Scientist: The target is an HNH domain-containing protein, possibly just one domain of it.

Target: MTRKKTLINKIYKKKQDKKCYFCPCNDYDLLDVHRINEGSNGGKYTEFNTVVVCSLCHRKIHSGKIKVFRKYFSTKGWVLHYLDENNVEHFD

Starting design, a 94-residue minibinder: SRELIRRFRGIVEEVVRENAGRPMTELEFNGLLQDRMIAEYGEDAADEVFRIVRERHKELVRKNPAFGEISDPKPVRPPRSPEEFLRVYERILQ

Co-folded model of the target and the binder:
């Protein structure tokens, strides 16, 4: 994947989703596109492998406070499987 | 593309055949479709077809909201047969 193609996909994703998945943050400059399967492991910027998160929640994912497992395709949209900070399981 | 839809239709039919009579949730069924599509055709092809499927589903629900009620992404419904999910995908892939 080229650098230009990767940037275009990330910008599109942030504009489409508009806010952090885990909190109300909607400041575009504070939002990141997190890959569930890392690029170093071959994960790509696809709908099923990405979630938009703010800087704080992104740090929570990296520290293990929020555990993101995978997305499931659903005819109503993607469903994220994760454990929140209180170790409560979600299929949202 | 017609070829991508044809490939995905084959995946749906194969997963249904392999799991005939085995109750499962929509998430379980869709996970099998995701895993198979990625394994056979790669992540980029899977991402594209799921974008198409979601867009077609949205249009079907817009025309007939009752169609949306047969889809539940959460594990609150009891498991259903794969054949029930096949009918949903047949409609989307027409």
């Amino acid at each position: 994947m080229t650098r230009k193609k990767t940037l275009i996909n990330k910008i599109y994703k942030k504009k489409q989703d508009k806010k952090c998945y885990f909190c109300p943050c909607n400041d575009y400059d504070l939002l990141d596109v997190h890959r569930i399967n890392e690029g170093s492991n071959g994960g790509k910027y696809t709908e099923f492998n990405t979630v938009v998160v703010c800087s704080l929640c992104h740090r929570k994912i990296h520290s293990g406070k929020i555990k993101v497992f995978r997305k499931y395709f659903s005819t109503k949209g993607w469903v994220l499987h994760y454990l929140d900070e209180n170790n409560v399981e979600h299929f949202d | 593309s017609r070829e991508l839809i044809r490939r995905f239709r084959g995946i749906v039919e194969e997963v249904v055949r392999e799991n005939a009579g085995r109750p499962m949730t929509e998430l379980e069924f869709n996970g099998l479709l995701q895993d198979r599509m990625i394994a056979e055709y790669g992540e980029d092809a899977a991402d594209e077809v799921f974008r198409i499927v979601r867009e077609r589903h949205k249009e079907l629900v817009r025309k007939n909201p009752a169609f949306g009620e047969i889809s539940d992404p959460k594990p609150v419904r009891p498991p259903r047969s794969p054949e029930e999910f096949l009918r949903v995908y047949e409609r989307i892939l027409q």

Where does the binder sit?

Colleague: On target strands carrying R70 to S74, W78, V79 and F91, and on loops carrying K44, T46 to F48 and T75 to G77. Its second and third helices make most of the contacts. All structures and binding changes here are computed, with none measured in the lab.

Scientist: Summarise what the binder substitutions D35Q/D44V do to binding.

Colleague: They reduce predicted binding. Binder D35 and D44 form salt bridges with target R70 and K44. Q35 finds no lasting partner, and V44 rests against target T6 instead. Losing both charge pairs probably explains the drop.

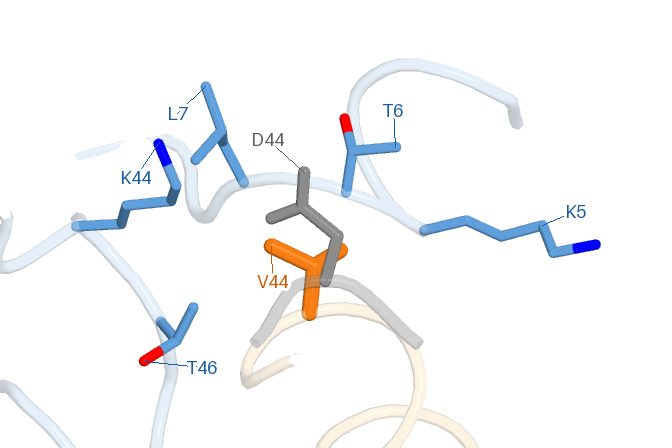
D44V near target K5, T6 and K44, with the old side chain gray, the new one orange and target residues blue. Dashes in these pictures mark polar contacts in a single prediction; some don't hold up in repeat predictions, and the text doesn't count them.

Scientist: Is D47N/P75L stronger or weaker?

Colleague: Neither; it is predicted to be about equal. N47 trades contact with target T46 and a hydrogen bond to the target's E47 backbone for contact with F48. L75 loses proline's contact with target F91. The binder's D44 bridge also goes, so these contacts seem individually dispensable.

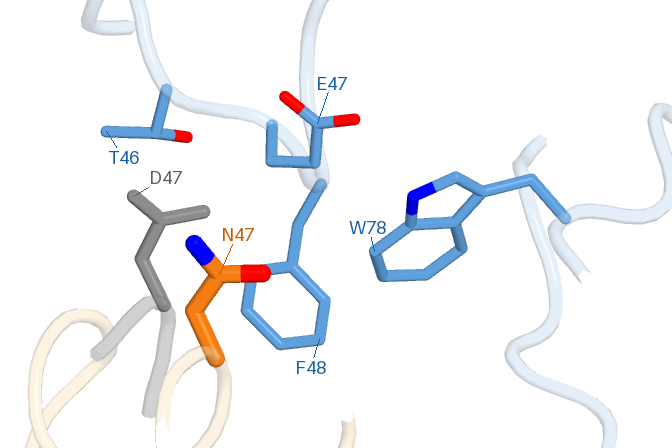
D47N beside target T46, E47 and F48.

Scientist: Is E43R/P73N a favourable change?

Colleague: No, it is predicted to be unfavourable. Binder E43 lies against target K44 and F48, whereas R43 only grazes N37. N73 loses a faint loop contact, and binder I38 and D44 lose their partners. A positive charge may be unwelcome near the target's lysine.

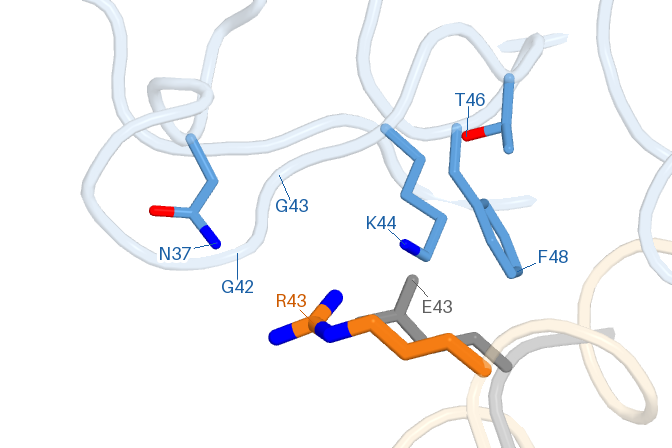
E43R near target N37, K44 and F48.

Scientist: R54F/P73K would impair recognition. True?

Colleague: Not true; predicted recognition stays steady. Binder R54 only skims the target, while F54 settles against its F73 and T75 to G77. Binder position 73 stays peripheral. The extra packing brings no evident gain, and the contacts don't say why.

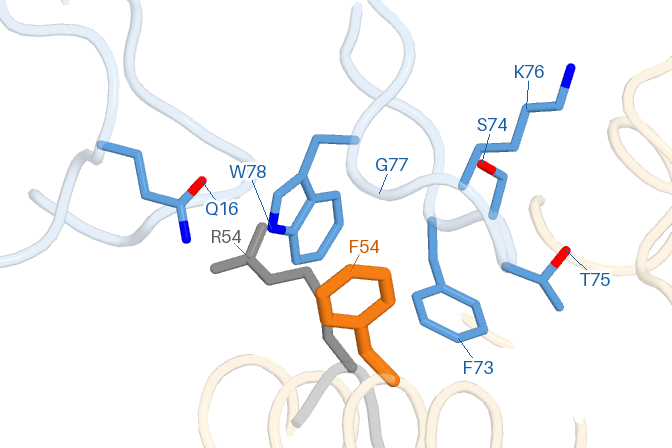
R54F beside target F73, T75, K76 and G77.

Scientist: Is binding preserved, improved or reduced with A46Y/G68Y?

Colleague: Reduced, in the model. Y46 reaches target F48, F73 and W78, where alanine hardly reaches F48. Y68 leans on target K76 but loses glycine's backbone hydrogen bond to it, and binder Q34 loses its bond to the F73 backbone. The bulky rings may unsettle the fit.

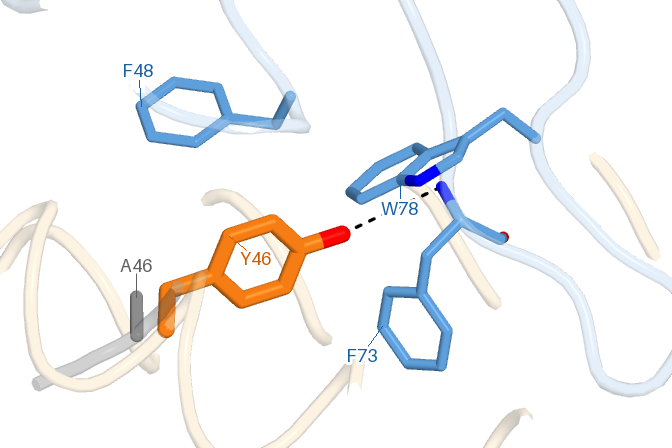
A46Y among target F48, F73 and W78.

Scientist: What is the consequence of Q34K/G68A?

Colleague: Reduced predicted binding. Binder Q34 hydrogen-bonds to the backbone of target K71 and F73. Lysine keeps only the K71 bond and brings a positive charge close to target R70. A68 also loses the bond to K76, so either substitution could be responsible.

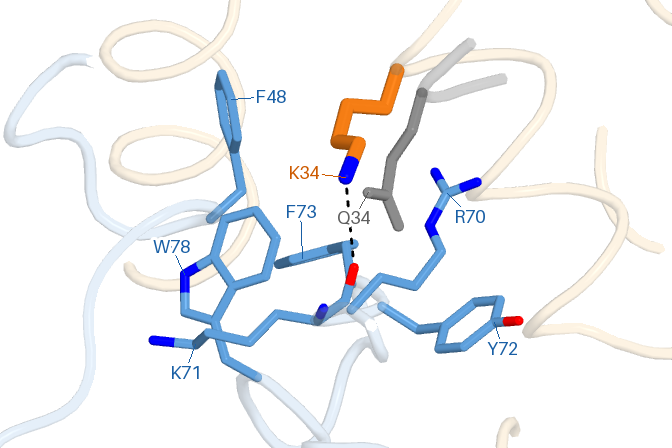
Q34K beside target R70, K71 and F73.

Scientist: Stronger or weaker for D35Y/E43K?

Colleague: Far weaker, by prediction. The variant cannot be placed reliably, so its contacts are unknown. It removes the acids facing target R70 and K44 and adds a lysine, which plausibly spoils the charge match.

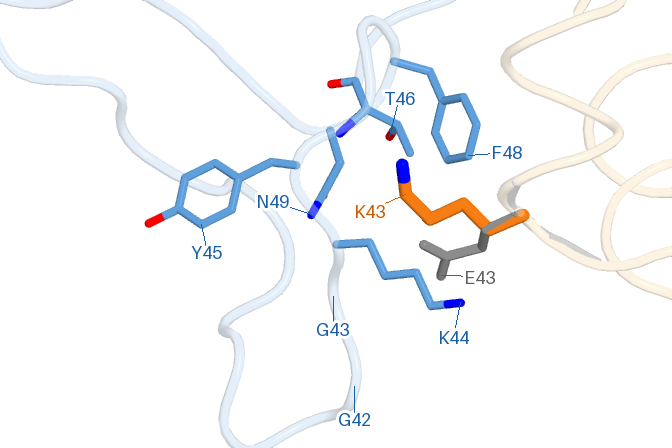
E43K, laid onto the earlier design's pose, near target K44, T46 and F48.

Scientist: Is F50L/R54E favourable?

Colleague: It is predicted to be neutral. L50 covers target F73 and W78 as phenylalanine does, suggesting that a ring is optional there. E54 replaces arginine's glancing contacts by lying against target K76 and G77.

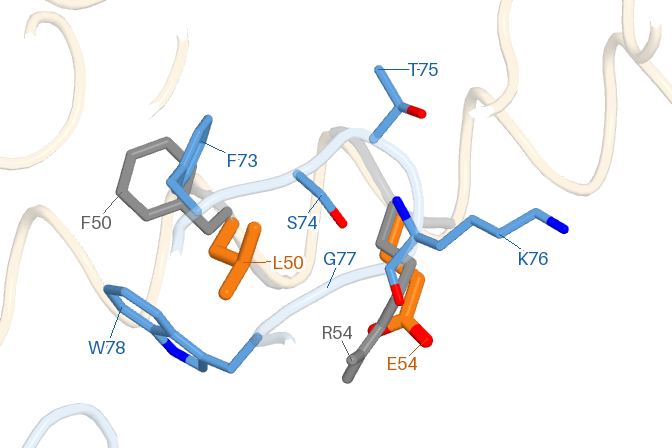
R54E and F50L near target F73, K76, G77 and W78, with the old binder laid onto the new pose.

Scientist: Would Q34R/H57Y impair recognition?

Colleague: Yes, severely, according to the prediction, and no dependable pose emerges. In the current lead, still the starting design, Q34 bonds to the target's strand backbone and H57 to target T75. Arginine could repel target R70 and tyrosine could crowd the loop, but both explanations are guesses.

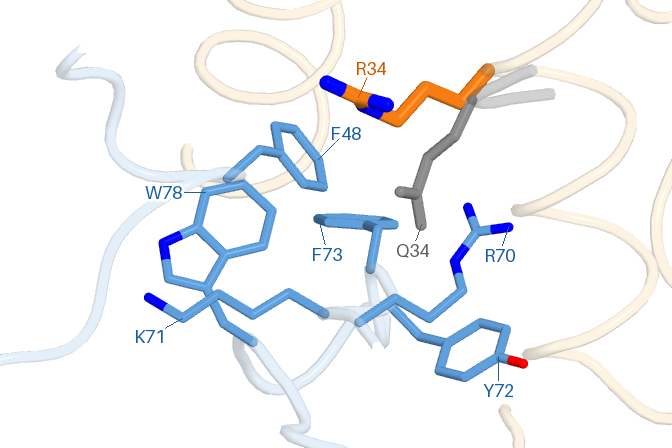
Q34R near target R70, K71, Y72 and F73.

Scientist: Does R54M/K74S preserve, improve or reduce binding?

Colleague: It improves predicted binding and becomes the current lead. Unlike the loosely placed arginine, M54 nestles against target F73, T75, G77 and W78. Binder Q34 gains a hydrogen bond to R70. Flexible, nonpolar methionine plausibly suits this aromatic patch, though K74S may contribute despite having no steady contact before or after.

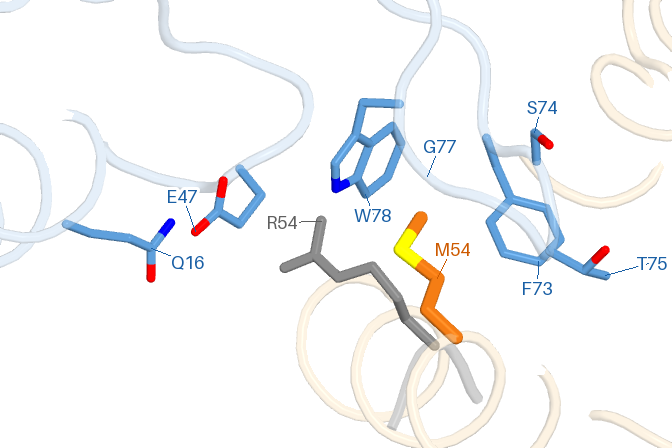
R54M against target F73, T75, G77 and W78.

Scientist: Sum up L27V/D47E on that new lead.

Colleague: Predicted binding is essentially unaltered. The shorter V27 keeps target Y72 and F91 but loses V79. Binder E47 keeps aspartate's backbone bond and reaches F48, although it approaches the like charge of the target's own E47. Gains and losses may cancel.

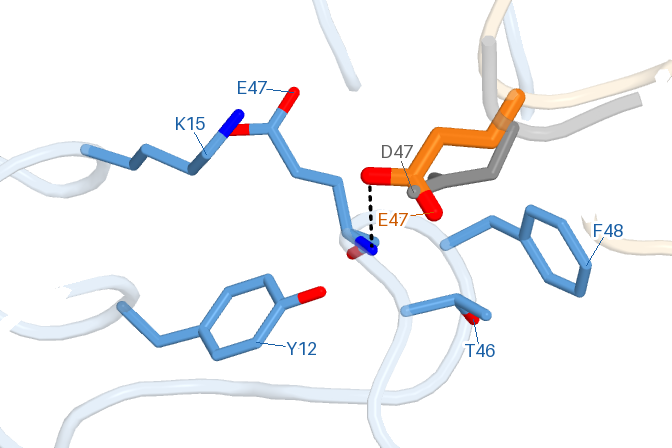
D47E beside target T46, E47 and F48.

Scientist: Which word fits D35E/S71Q, stronger or weaker?

Colleague: Weaker, as modelled. E35 retains the salt bridge to target R70, and Q71 retains serine's hydrogen bonds to T75 and K76. Binder Q34 loses contact with R70 and Y72, but so it does in the previous trial without harm, leaving this drop unexplained.

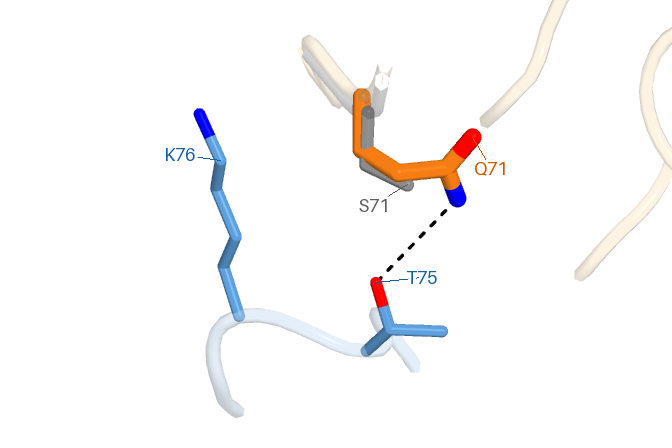
S71Q beside target T75 and K76.

Scientist: Is E26T/F50R a favourable change?

Colleague: Neither favourable nor harmful, by prediction. T26 gives up a marginal contact with target T75. R50 still covers target F73 and W78 and adds F48. Arginine's long chain and flat tip can lie against rings, which may explain the tolerance.

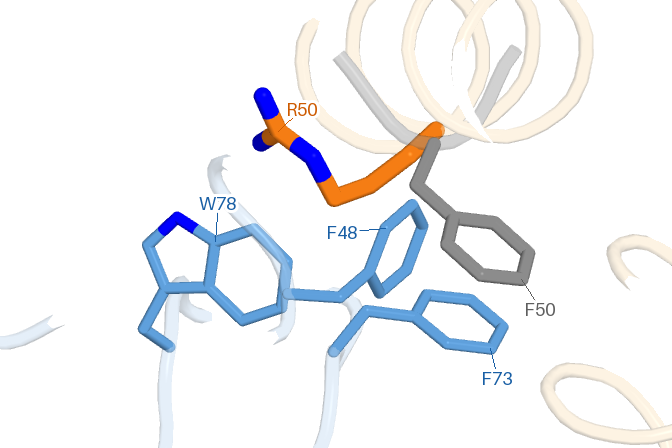
F50R among target F48, F73 and W78.

Scientist: E43D/D47E would impair recognition. Is that so?

Colleague: No, predicted recognition improves, and this becomes the current lead. Binder E43 touches only target F48 by now, while D43 also meets K44. Binder E47 keeps the T46 contact and backbone bond and now lies against target E47, despite their like charges. These acid lengths may fit the loop better, but neither substitution is tested alone.

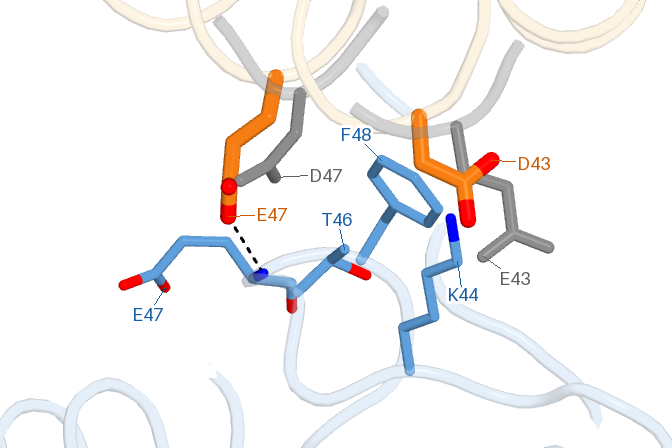
D47E and E43D along target K44, T46, E47 and F48.

Scientist: Is binding preserved, improved or reduced after I38L/I92P?

Colleague: Reduced, the model suggests. L38 keeps isoleucine's contact with target F48, but P92 loses the one with T75. Binder F8 and V53 also leave target F73. Proline may distort the binder's last helix, though its effect isn't isolated.

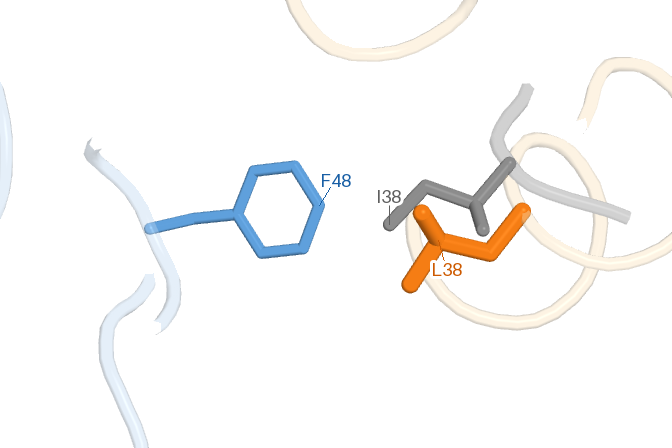
I38L beside target F48.

Scientist: What does F8M/H57L do to binding?

Colleague: It enhances predicted binding, and both substitutions join the current lead. M8 keeps phenylalanine's contact with target F73. L57 gives up histidine's hydrogen bond to T75 and contact with K76, and instead touches both F73 and T75. Binder L33 also meets F73, so a fuller nonpolar enclosure of that ring may explain the gain.

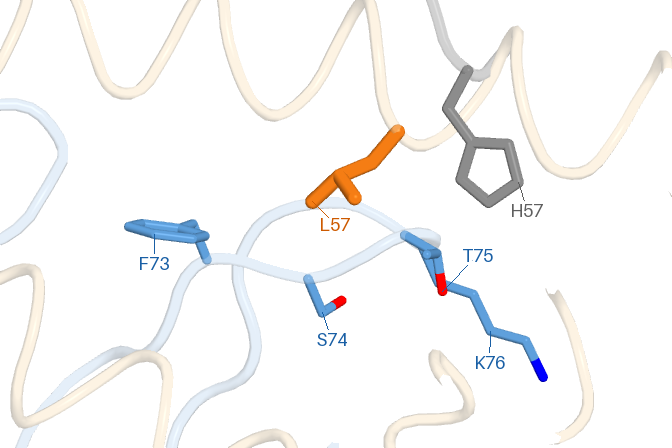
H57L beside target F73, T75 and K76.

Scientist: And is L27Q/L57V stronger or weaker?

Colleague: Predicted to be much weaker. Binder L27 spans target Y72, V79 and F91, but polar Q27 keeps only Y72. The shorter V57 holds T75 and no longer reaches F73. Two hydrophobic contacts shrink together, which probably accounts for the loss.

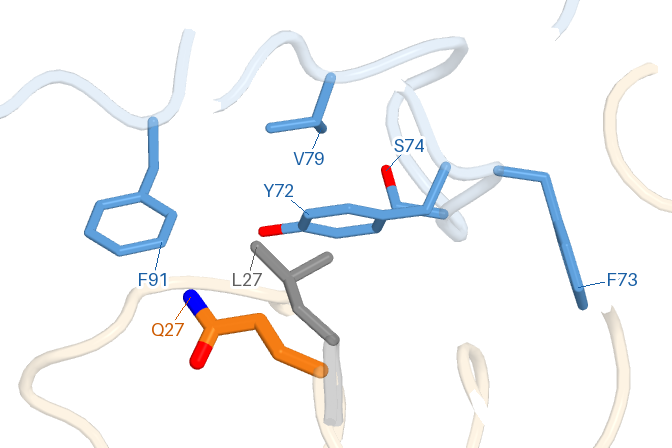
L27Q near target Y72, V79 and F91.

Scientist: Which design is best overall?

Colleague: The one carrying F8M/E43D/D47E/R54M/H57L/K74S. It is predicted to bind far better than the starting design, with a confidently modelled interface.

Final design: SRELIRRMRGIVEEVVRENAGRPMTELEFNGLLQDRMIAEYGDDAAEEVFRIVMERLKELVRKNPAFGEISDPSPVRPPRSPEEFLRVYERILQ

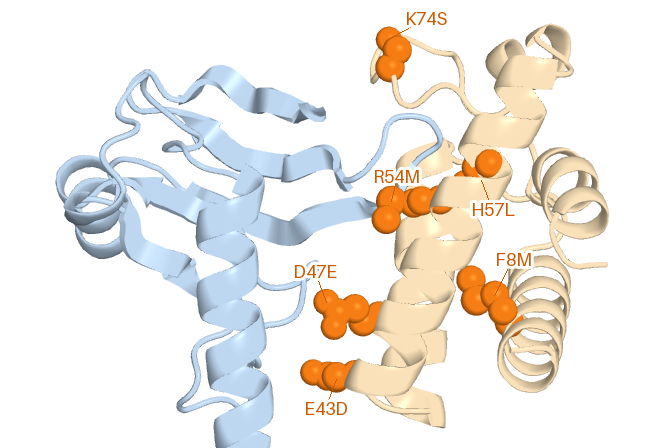
The final complex, with the target pale blue, the binder pale orange and side chains that differ from the start as orange spheres.

Scientist: So what does this target want from a binder?

Colleague: The predictions favour a nonpolar pocket around target F73, lined by binder M8, L33, F50, V53, M54, L57 and Y89, plus a hydrophobic residue at 27 against target Y72, V79 and F91. Binder position 50 tolerates leucine or arginine. Binder N30 and Q34 supply amides that bond to the target's strand backbone. Acids suit the edges: binder D35 at target R70, D43 by K44, D44 at K5, and E47 along the T46 to F48 loop.

Since the substitutions come in pairs, the warnings are tentative. The predictions argue against positive charges at binder 34 or 43, replacing D35 or G68, proline at 92, and combining a polar residue at 27 with a shorter one at 57.